# Interface swaps in a minibinder against a RelE/ParE family toxin

The starting design was a 76-residue, three-helix minibinder set against a type II toxin-antitoxin system RelE/ParE family toxin from Hafniaceae. All structures and effects on binding were computed, and none was measured.

Target sequence: MQHGLEPRHWKPRNDLGAGVTEIRINEDNNQHRIIYVATFHECIYVLHCFVKKTQKTSQKDNEIVALRYQEIIKERSLKHG

Starting design: GAIERAKRVVKKLFSGDDVDDDEVEEAEEAAEELAEELIKSGKASGVKAIPPDSPSEKARFYMGAIILLLIILAQQ

The predicted pose of the binder on its target:
């Protein structure tokens, strides 16, 4: 297996937050989506992981990611504030 | 090691629909061990996650987190 868990498709999602990245992994008709941000110096933040079987459900998952990103920004601000 | 444990956990989660509390705990522990390997190898200063509340969603979340960390470790 030359390419076991290597991502074939990744995509910047700055629409959800600066530095947010999406990785898509296809497994048996399931499309796994992993959303993270790795541009902060202190750590990598894993924001959301979900399976998308149809194209209809992405809006709710986008909202979850955006909310979690804002929570991170708020927590980082309080730590420095 | 941590990589072998993580691969076993992902394989188990892919094959099952139902996840009990022990499986969620094992997935969390496997993700933490991988995060330690990323830090040890200099690939990250830390890893943080905001898991969902429900056990089944939490298991999927940790499965995704494990996959991400494995990819980062493999991407020298």
């Amino acid at each position: 297996m030359q390419h076991g868990l290597e991502p074939r498709h990744w995509k910047p999602r700055n629409d959800l937050g600066a530095g947010v990245t999406e990785i898509r992994i296809n497994e048996d008709n399931n499309q796994h989506r992993i959303i993270y941000v790795a541009t902060f110096h202190e750590c990598i933040y894993v924001l959301h992981c979900f399976v998308k079987k149809t194209q209809k459900t992405s809006q709710k998952d986008n909202e979850i990611v955006a909310l979690r990103y804002q929570e991170i920004i708020k927590e980082r601000s309080l730590k420095h504030g | 090691g941590a990589i072998e444990r993580a691969k076993r956990v992902v394989k188990k989660l892919f094959s099952g629909d139902d996840v009990d509390d022990d499986e969620v705990e094992e997935a969390e522990e496997a993700a933490e061990e991988l995060a330690e390997e990323l830090i040890k190898s200099g690939k990250a200063s830390g890893v943080k996650a905001i898991p969902p509340d429900s056990p089944s969603e939490k298991a999927r979340f940790y499965m995704g987190a494990i996959i991400l960390l494995l990819i980062i470790l493999a991407q020298q």

A binder loop paired with a target strand, its Gly46 and Lys48 forming backbone hydrogen bonds to target Glu42, Ile44 and Val46. The binder's third helix laid Phe61, Ile67 and Leu68 across a largely hydrophobic sheet, while its Phe14 reached target Glu27 and His32.

## G46L, L68F and I71S

These swaps were predicted to be strongly destabilizing for binding. Binder Gly46 had paired with the strand, Leu68 had rested on target Ile34 and Tyr36, and binder Ile71 on target Pro7. No reliable complex emerged, leaving the responsible swap unidentified.

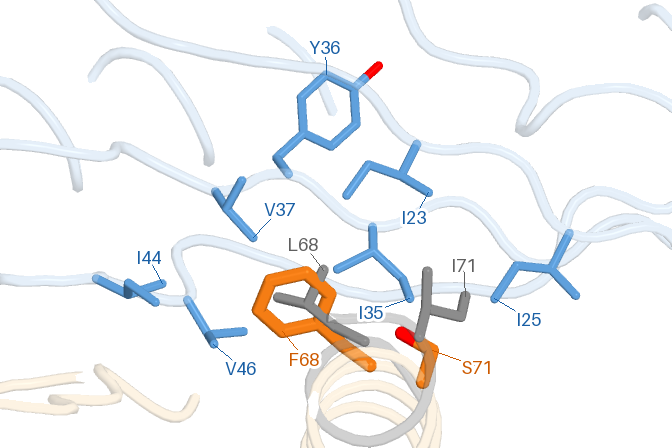
L68F and I71S near target Ile23 and Tyr36, with old side chains gray, new ones orange and target residues blue. Here and below, any dashes link polar atoms that lie close in one sampled model; some don't hold up in repeat predictions, and the text doesn't count them.

## V47M and Q75L

This pair hurt predicted binding. In the binder, Met47 gained packing against target Val46, while Leu75 lost glutamine's faint contact with target Glu6 and Pro7. These small differences did not explain the decline.

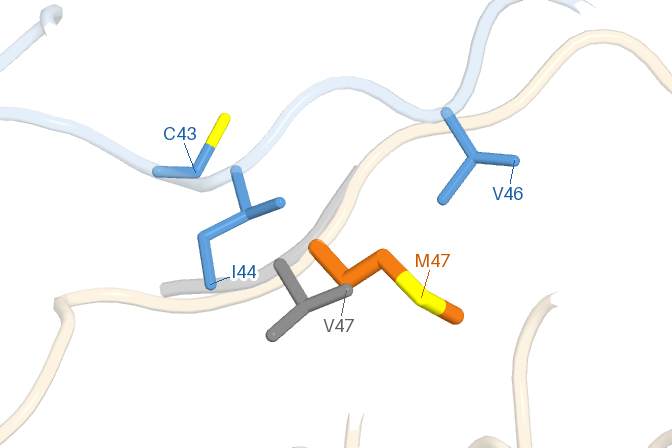
V47M beside target Cys43, Ile44 and Val46.

## I67F and L68W

Relative to the starting design, these swaps sharply lowered predicted affinity. The original helix residues had covered target Ile25, Ile34 and Tyr36. The new design could not be placed reliably, perhaps because larger rings crowded the sheet.

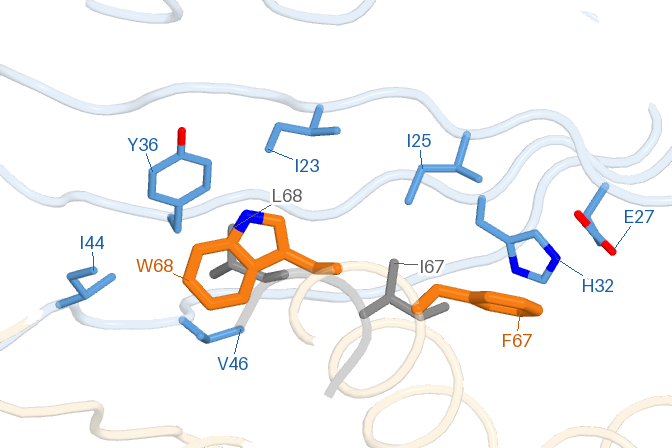
I67F and L68W near target Ile25 and Tyr36.

## F14R, K48R and I50F

When these swaps were introduced, the computed verdict was improvement. Binder Arg14 replaced an aromatic contact with salt bridges to target Glu27 and Asp28. Binder Arg48 preserved the strand pairing and added a salt bridge to target Glu75. Binder Phe50 retained isoleucine's contacts with target Arg68 and Ile72, reached target Leu47, and formed backbone hydrogen bonds to target Val46 and Arg68.

Charge pairing and fuller packing plausibly outweighed the contacts lost along the third helix, although no swap was isolated. This became the working design.

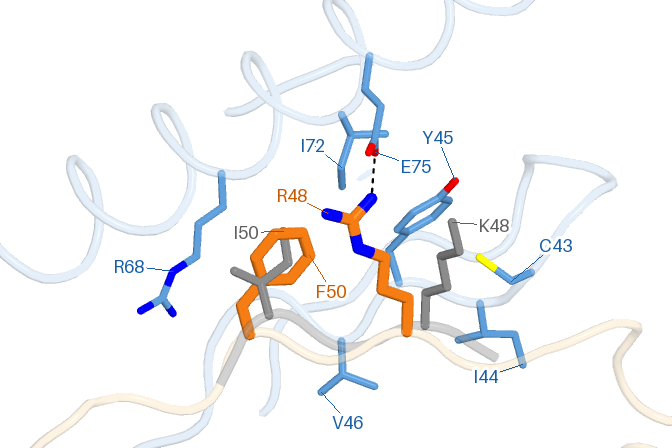
K48R and I50F near target Tyr45, Arg68 and Glu75.

## R48F, F61L and I72V

Modelled binding after these swaps was far worse than that of the working design. Binder Phe48 kept the strand pairing but had no charge to offer target Glu75. Binder Leu61 only grazed the surface at target Val46 and Cys49 that phenylalanine had covered, and binder Val72 lost a marginal contact with target Ile44.

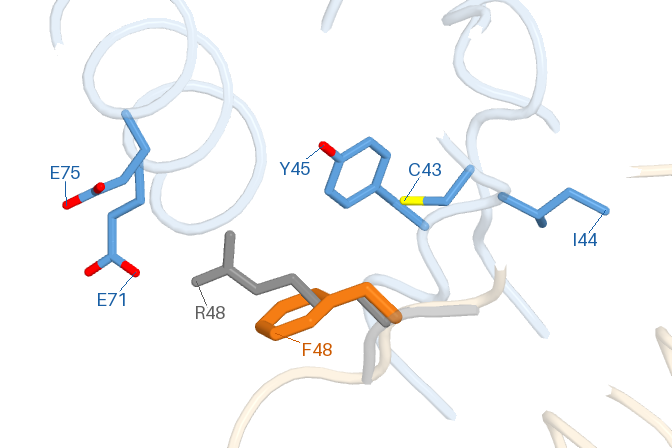
R48F near target Tyr45 and Glu75.

## V10T

For V10T, the predicted result was parity with the working design. Neither side chain at this first-helix position made lasting contact with the target, and the swap was not retained.

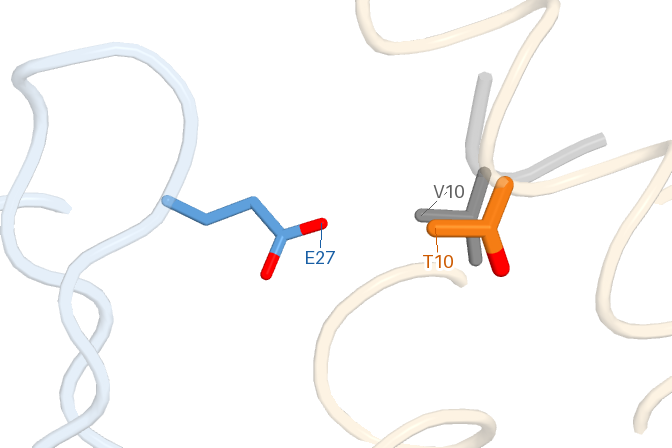
V10T with target Glu27.

## F50P

Proline here was predicted to be destabilizing for binding. It still touched target Arg68 but lost phenylalanine's backbone hydrogen bonds and its packing on target Leu47 and Ile72. Proline's short reach and lack of an amide hydrogen probably both mattered.

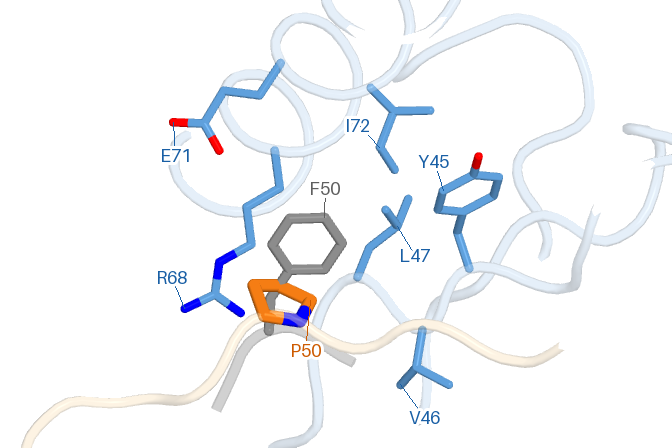
F50P near target Val46, Leu47 and Arg68.

## G64A and L68M

These third-helix swaps hurt modelled binding. Binder Ala64 pressed on target Ile34, which glycine had only brushed, and binder Met68 extended leucine's contacts to target Ile23 and Val46. However, binder Phe50 lost its hydrogen bond to target Arg68, suggesting that added bulk disturbed the fit.

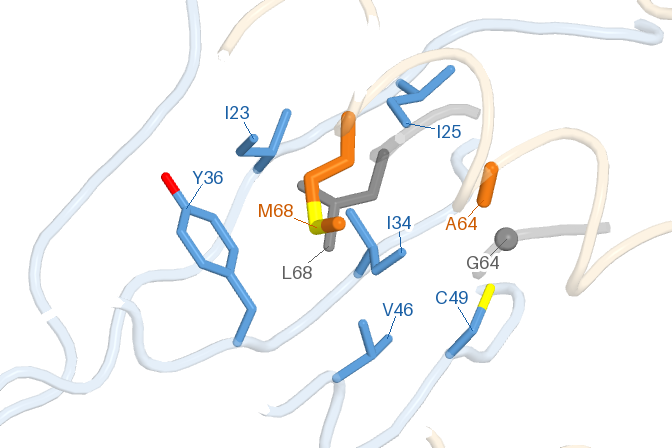
G64A and L68M near target Ile23, Ile34 and Val46.

## I71P

Relative to the working design, I71P lowered predicted affinity. Both side chains contacted target Arg8, but the bond from binder Phe50 to target Arg68 again disappeared. Proline may have distorted the third helix.

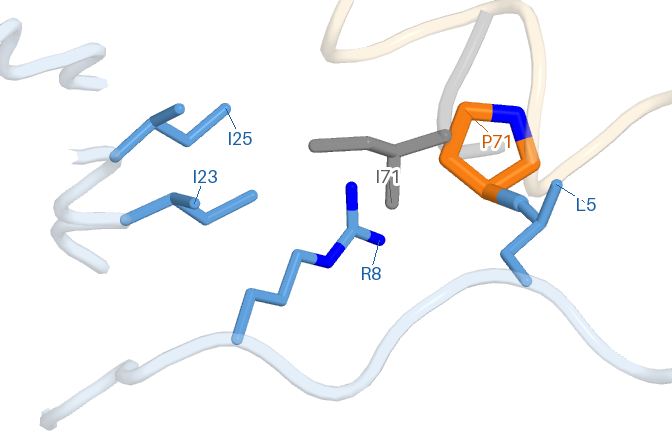
I71P near target Leu5 and Arg8.

## G1E, L34R and A49V

With these swaps introduced, the computed verdict was severe impairment. Binder Gly1 and Leu34 had made no lasting target contact, and Ala49 had only grazed target Val46. No dependable complex was obtained; a charge in the second helix may have upset the binder's own fold.

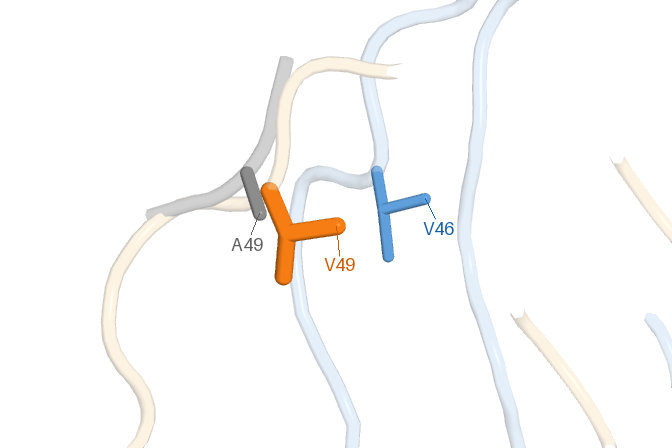
A49V beside target Val46.

## K43Y, S45N and F61R

Predicted binding after these swaps was worse than that of the working design. Binder Tyr43 and Asn45 added packing on target Ile44 and Glu42, respectively, but binder Arg61 abandoned the ring's contacts with target Val46, His48 and Cys49. The binder shifted, possibly because a charge suited that largely nonpolar patch poorly.

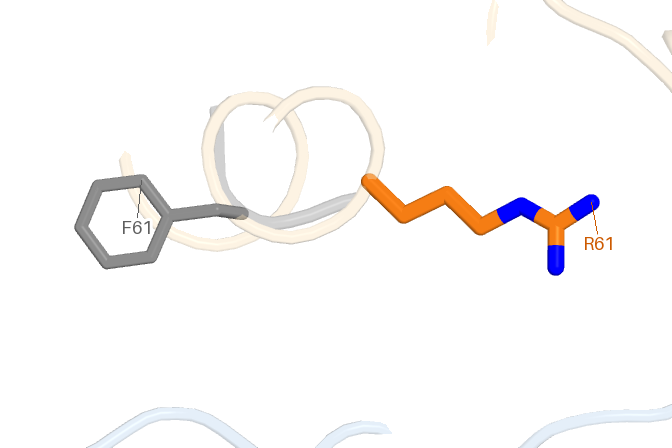
F61R, with the old binder overlaid on the new pose and no target residue near enough to draw.

## R14Q

For R14Q, the modelled result was parity. Glutamine exchanged the salt bridges to target Glu27 and Asp28 for a hydrogen bond to Glu27, suggesting that a neutral polar partner sufficed. The working design kept arginine.

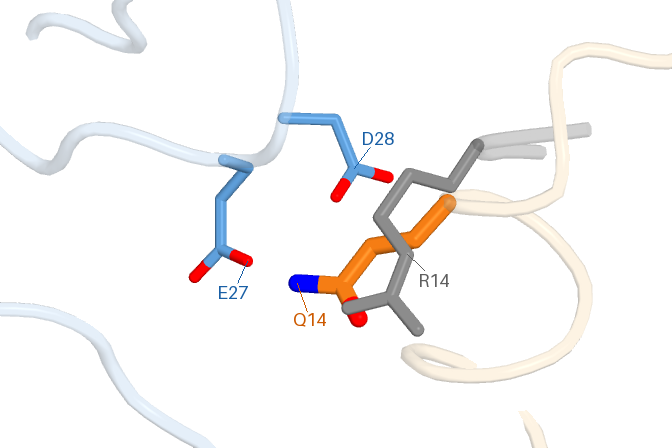
R14Q beside target Glu27 and Asp28.

## L38E and S45H

This pair was predicted to be strongly destabilizing for binding. Binder Glu38 lost leucine's light contact with target Ile44. Binder His45 leaned on target Glu42 in place of serine's hydrogen bond to the target His41 backbone. The backbone bond between binder Phe50 and target Val46 also vanished, hinting at a disturbed loop.

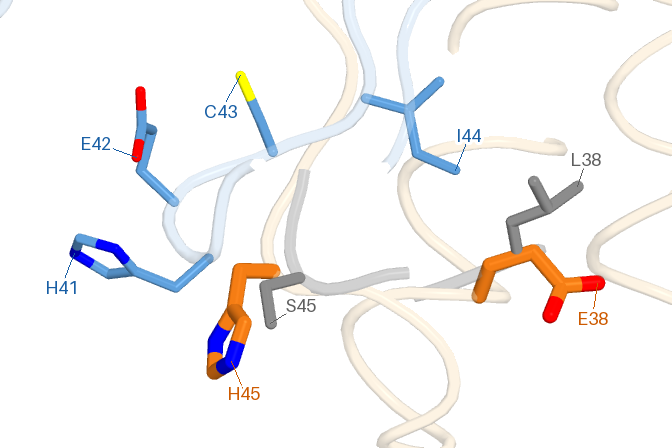
L38E and S45H near target His41, Glu42 and Ile44.

## R14K and G46V

These swaps hurt predicted binding. Binder Lys14 retained the charge but not the salt bridges. Binder Val46 kept the backbone bond to target Ile44 and added contact with target Cys43, while binder Leu68 moved from target Ile34 and Tyr36 to Ile35. Either swap could have been responsible.

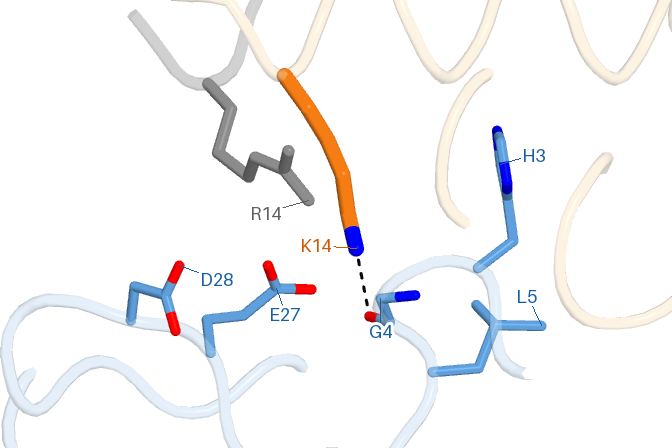
R14K near target Leu5, Glu27 and Asp28.

## S45P and R60A

Relative to the working design, this pair raised predicted affinity. Binder Pro45 traded serine's hydrogen bond for packing on target His41, Glu42 and Cys43, and may have stiffened the loop. Binder Ala60, like the arginine before it, only skimmed target Cys49 and Val51. Their contributions were not separated, and both entered the working design.

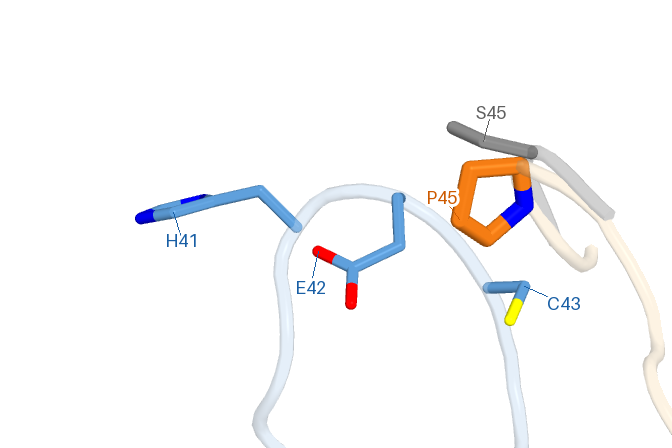
S45P beside target His41, Glu42 and Cys43.

## V47F and R48H

When these swaps were introduced, the predicted verdict was impairment. Binder Phe47 made firmer contact with target Val46 than valine had. Binder His48, shorter than arginine and mostly uncharged, kept the strand pairing but lost the salt bridge to target Glu75, a plausible contributor to the decline.

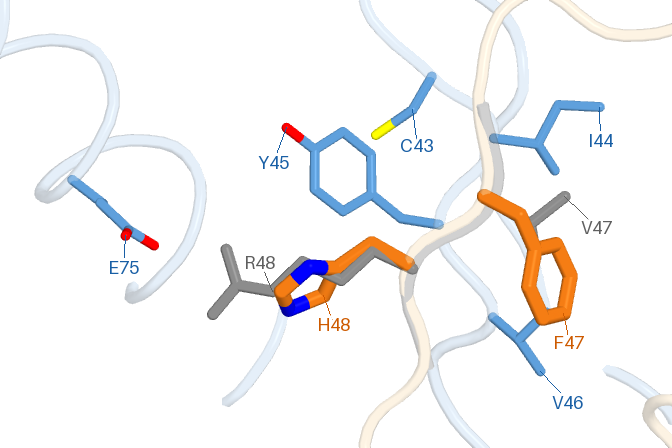
V47F and R48H near target Tyr45, Val46 and Glu75.

## F61Y

Predicted binding after F61Y was better than that of the working design. Tyrosine preserved the ring's packing on target Val46, His48 and Cys49 and added a hydrogen bond to the Val46 backbone. Binder Phe50 lost its own bond to that backbone, so the exchange was apparently favorable. The swap was carried forward.

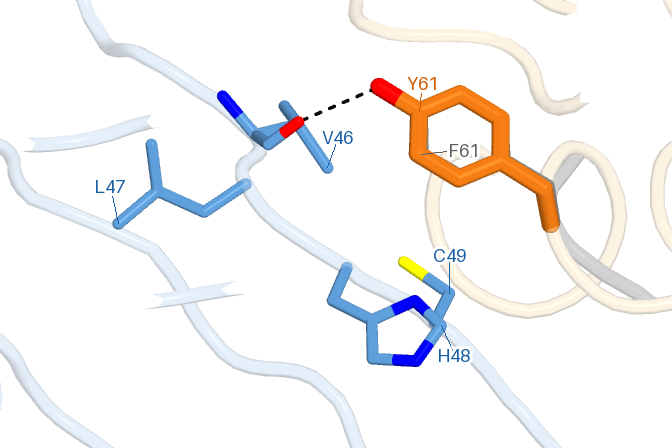
F61Y beside target Val46, His48 and Cys49.

## G46S

For G46S, the computed result was a large loss. Glycine had paired with the backbone of target Ile44, whereas serine yielded no trustworthy complex. The loop may have required a conformation easiest for glycine. Size alone was an unlikely explanation, since the design with valine here had still docked.

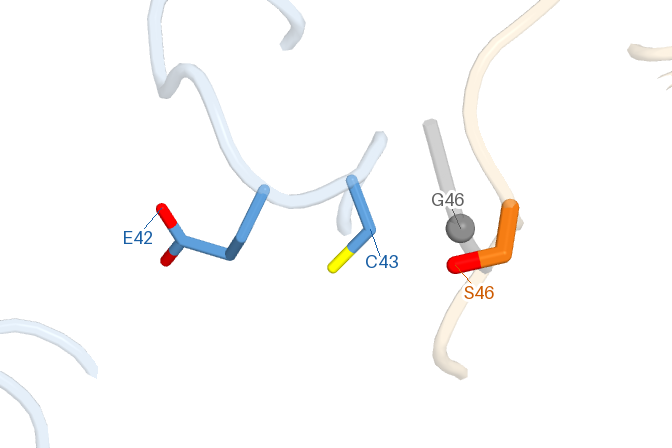
G46S near target Glu42 and Cys43.

## F50Y

This swap was predicted to be neutral for binding. Both rings lay against target Tyr45, Leu47, Arg68 and Ile72, and the hydroxyl gained no target partner. Phenylalanine was retained.

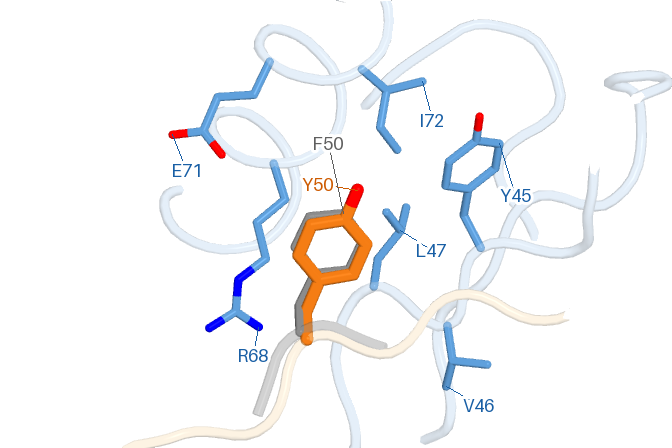
F50Y near target Tyr45, Leu47, Arg68 and Ile72.

## The design with F14R, S45P, K48R, I50F, R60A and F61Y

The best design carried these six swaps. Its interface was modelled with confidence, and its predicted binding was far better than at the start.

Final design: GAIERAKRVVKKLRSGDDVDDDEVEEAEEAAEELAEELIKSGKAPGVRAFPPDSPSEKAAYYMGAIILLLIILAQQ

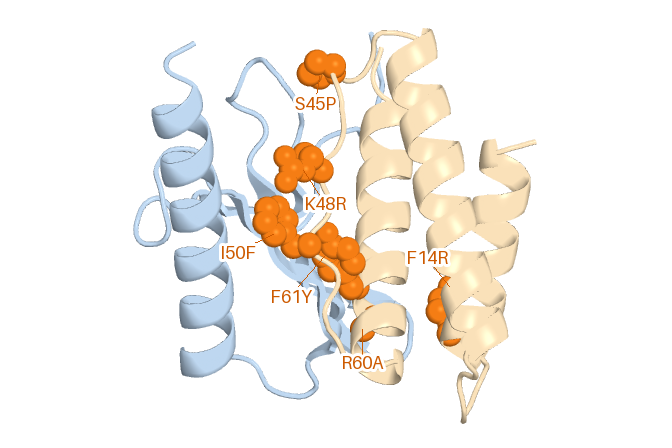
The whole final complex, with the target pale blue, the binder pale orange and side chains that differ from the start as orange spheres.

## What the predictions favored

The predictions favored a binder loop paired with target Ile44 and Val46. That loop fared best with glycine at 46, arginine at 48 facing target Glu75, and phenylalanine or tyrosine at binder position 50. Binder Pro45 was favored in combination with Ala60.

On the binder's third helix, the preference was for a ring at 61, ideally tyrosine, which both packed and hydrogen-bonded, and for the original aliphatic residues at 67 and 68 over target Ile34 and Tyr36. Binder position 14 accepted arginine or glutamine opposite target Glu27.

Single swaps argued against serine at binder position 46 and proline at 50 or 71. Combined swaps argued, less directly, against other replacements of binder Gly46, loss of the charge at 48 or the ring at 61, and extra bulk at 64, 67 and 68. Added contacts alone did not reliably improve predicted binding.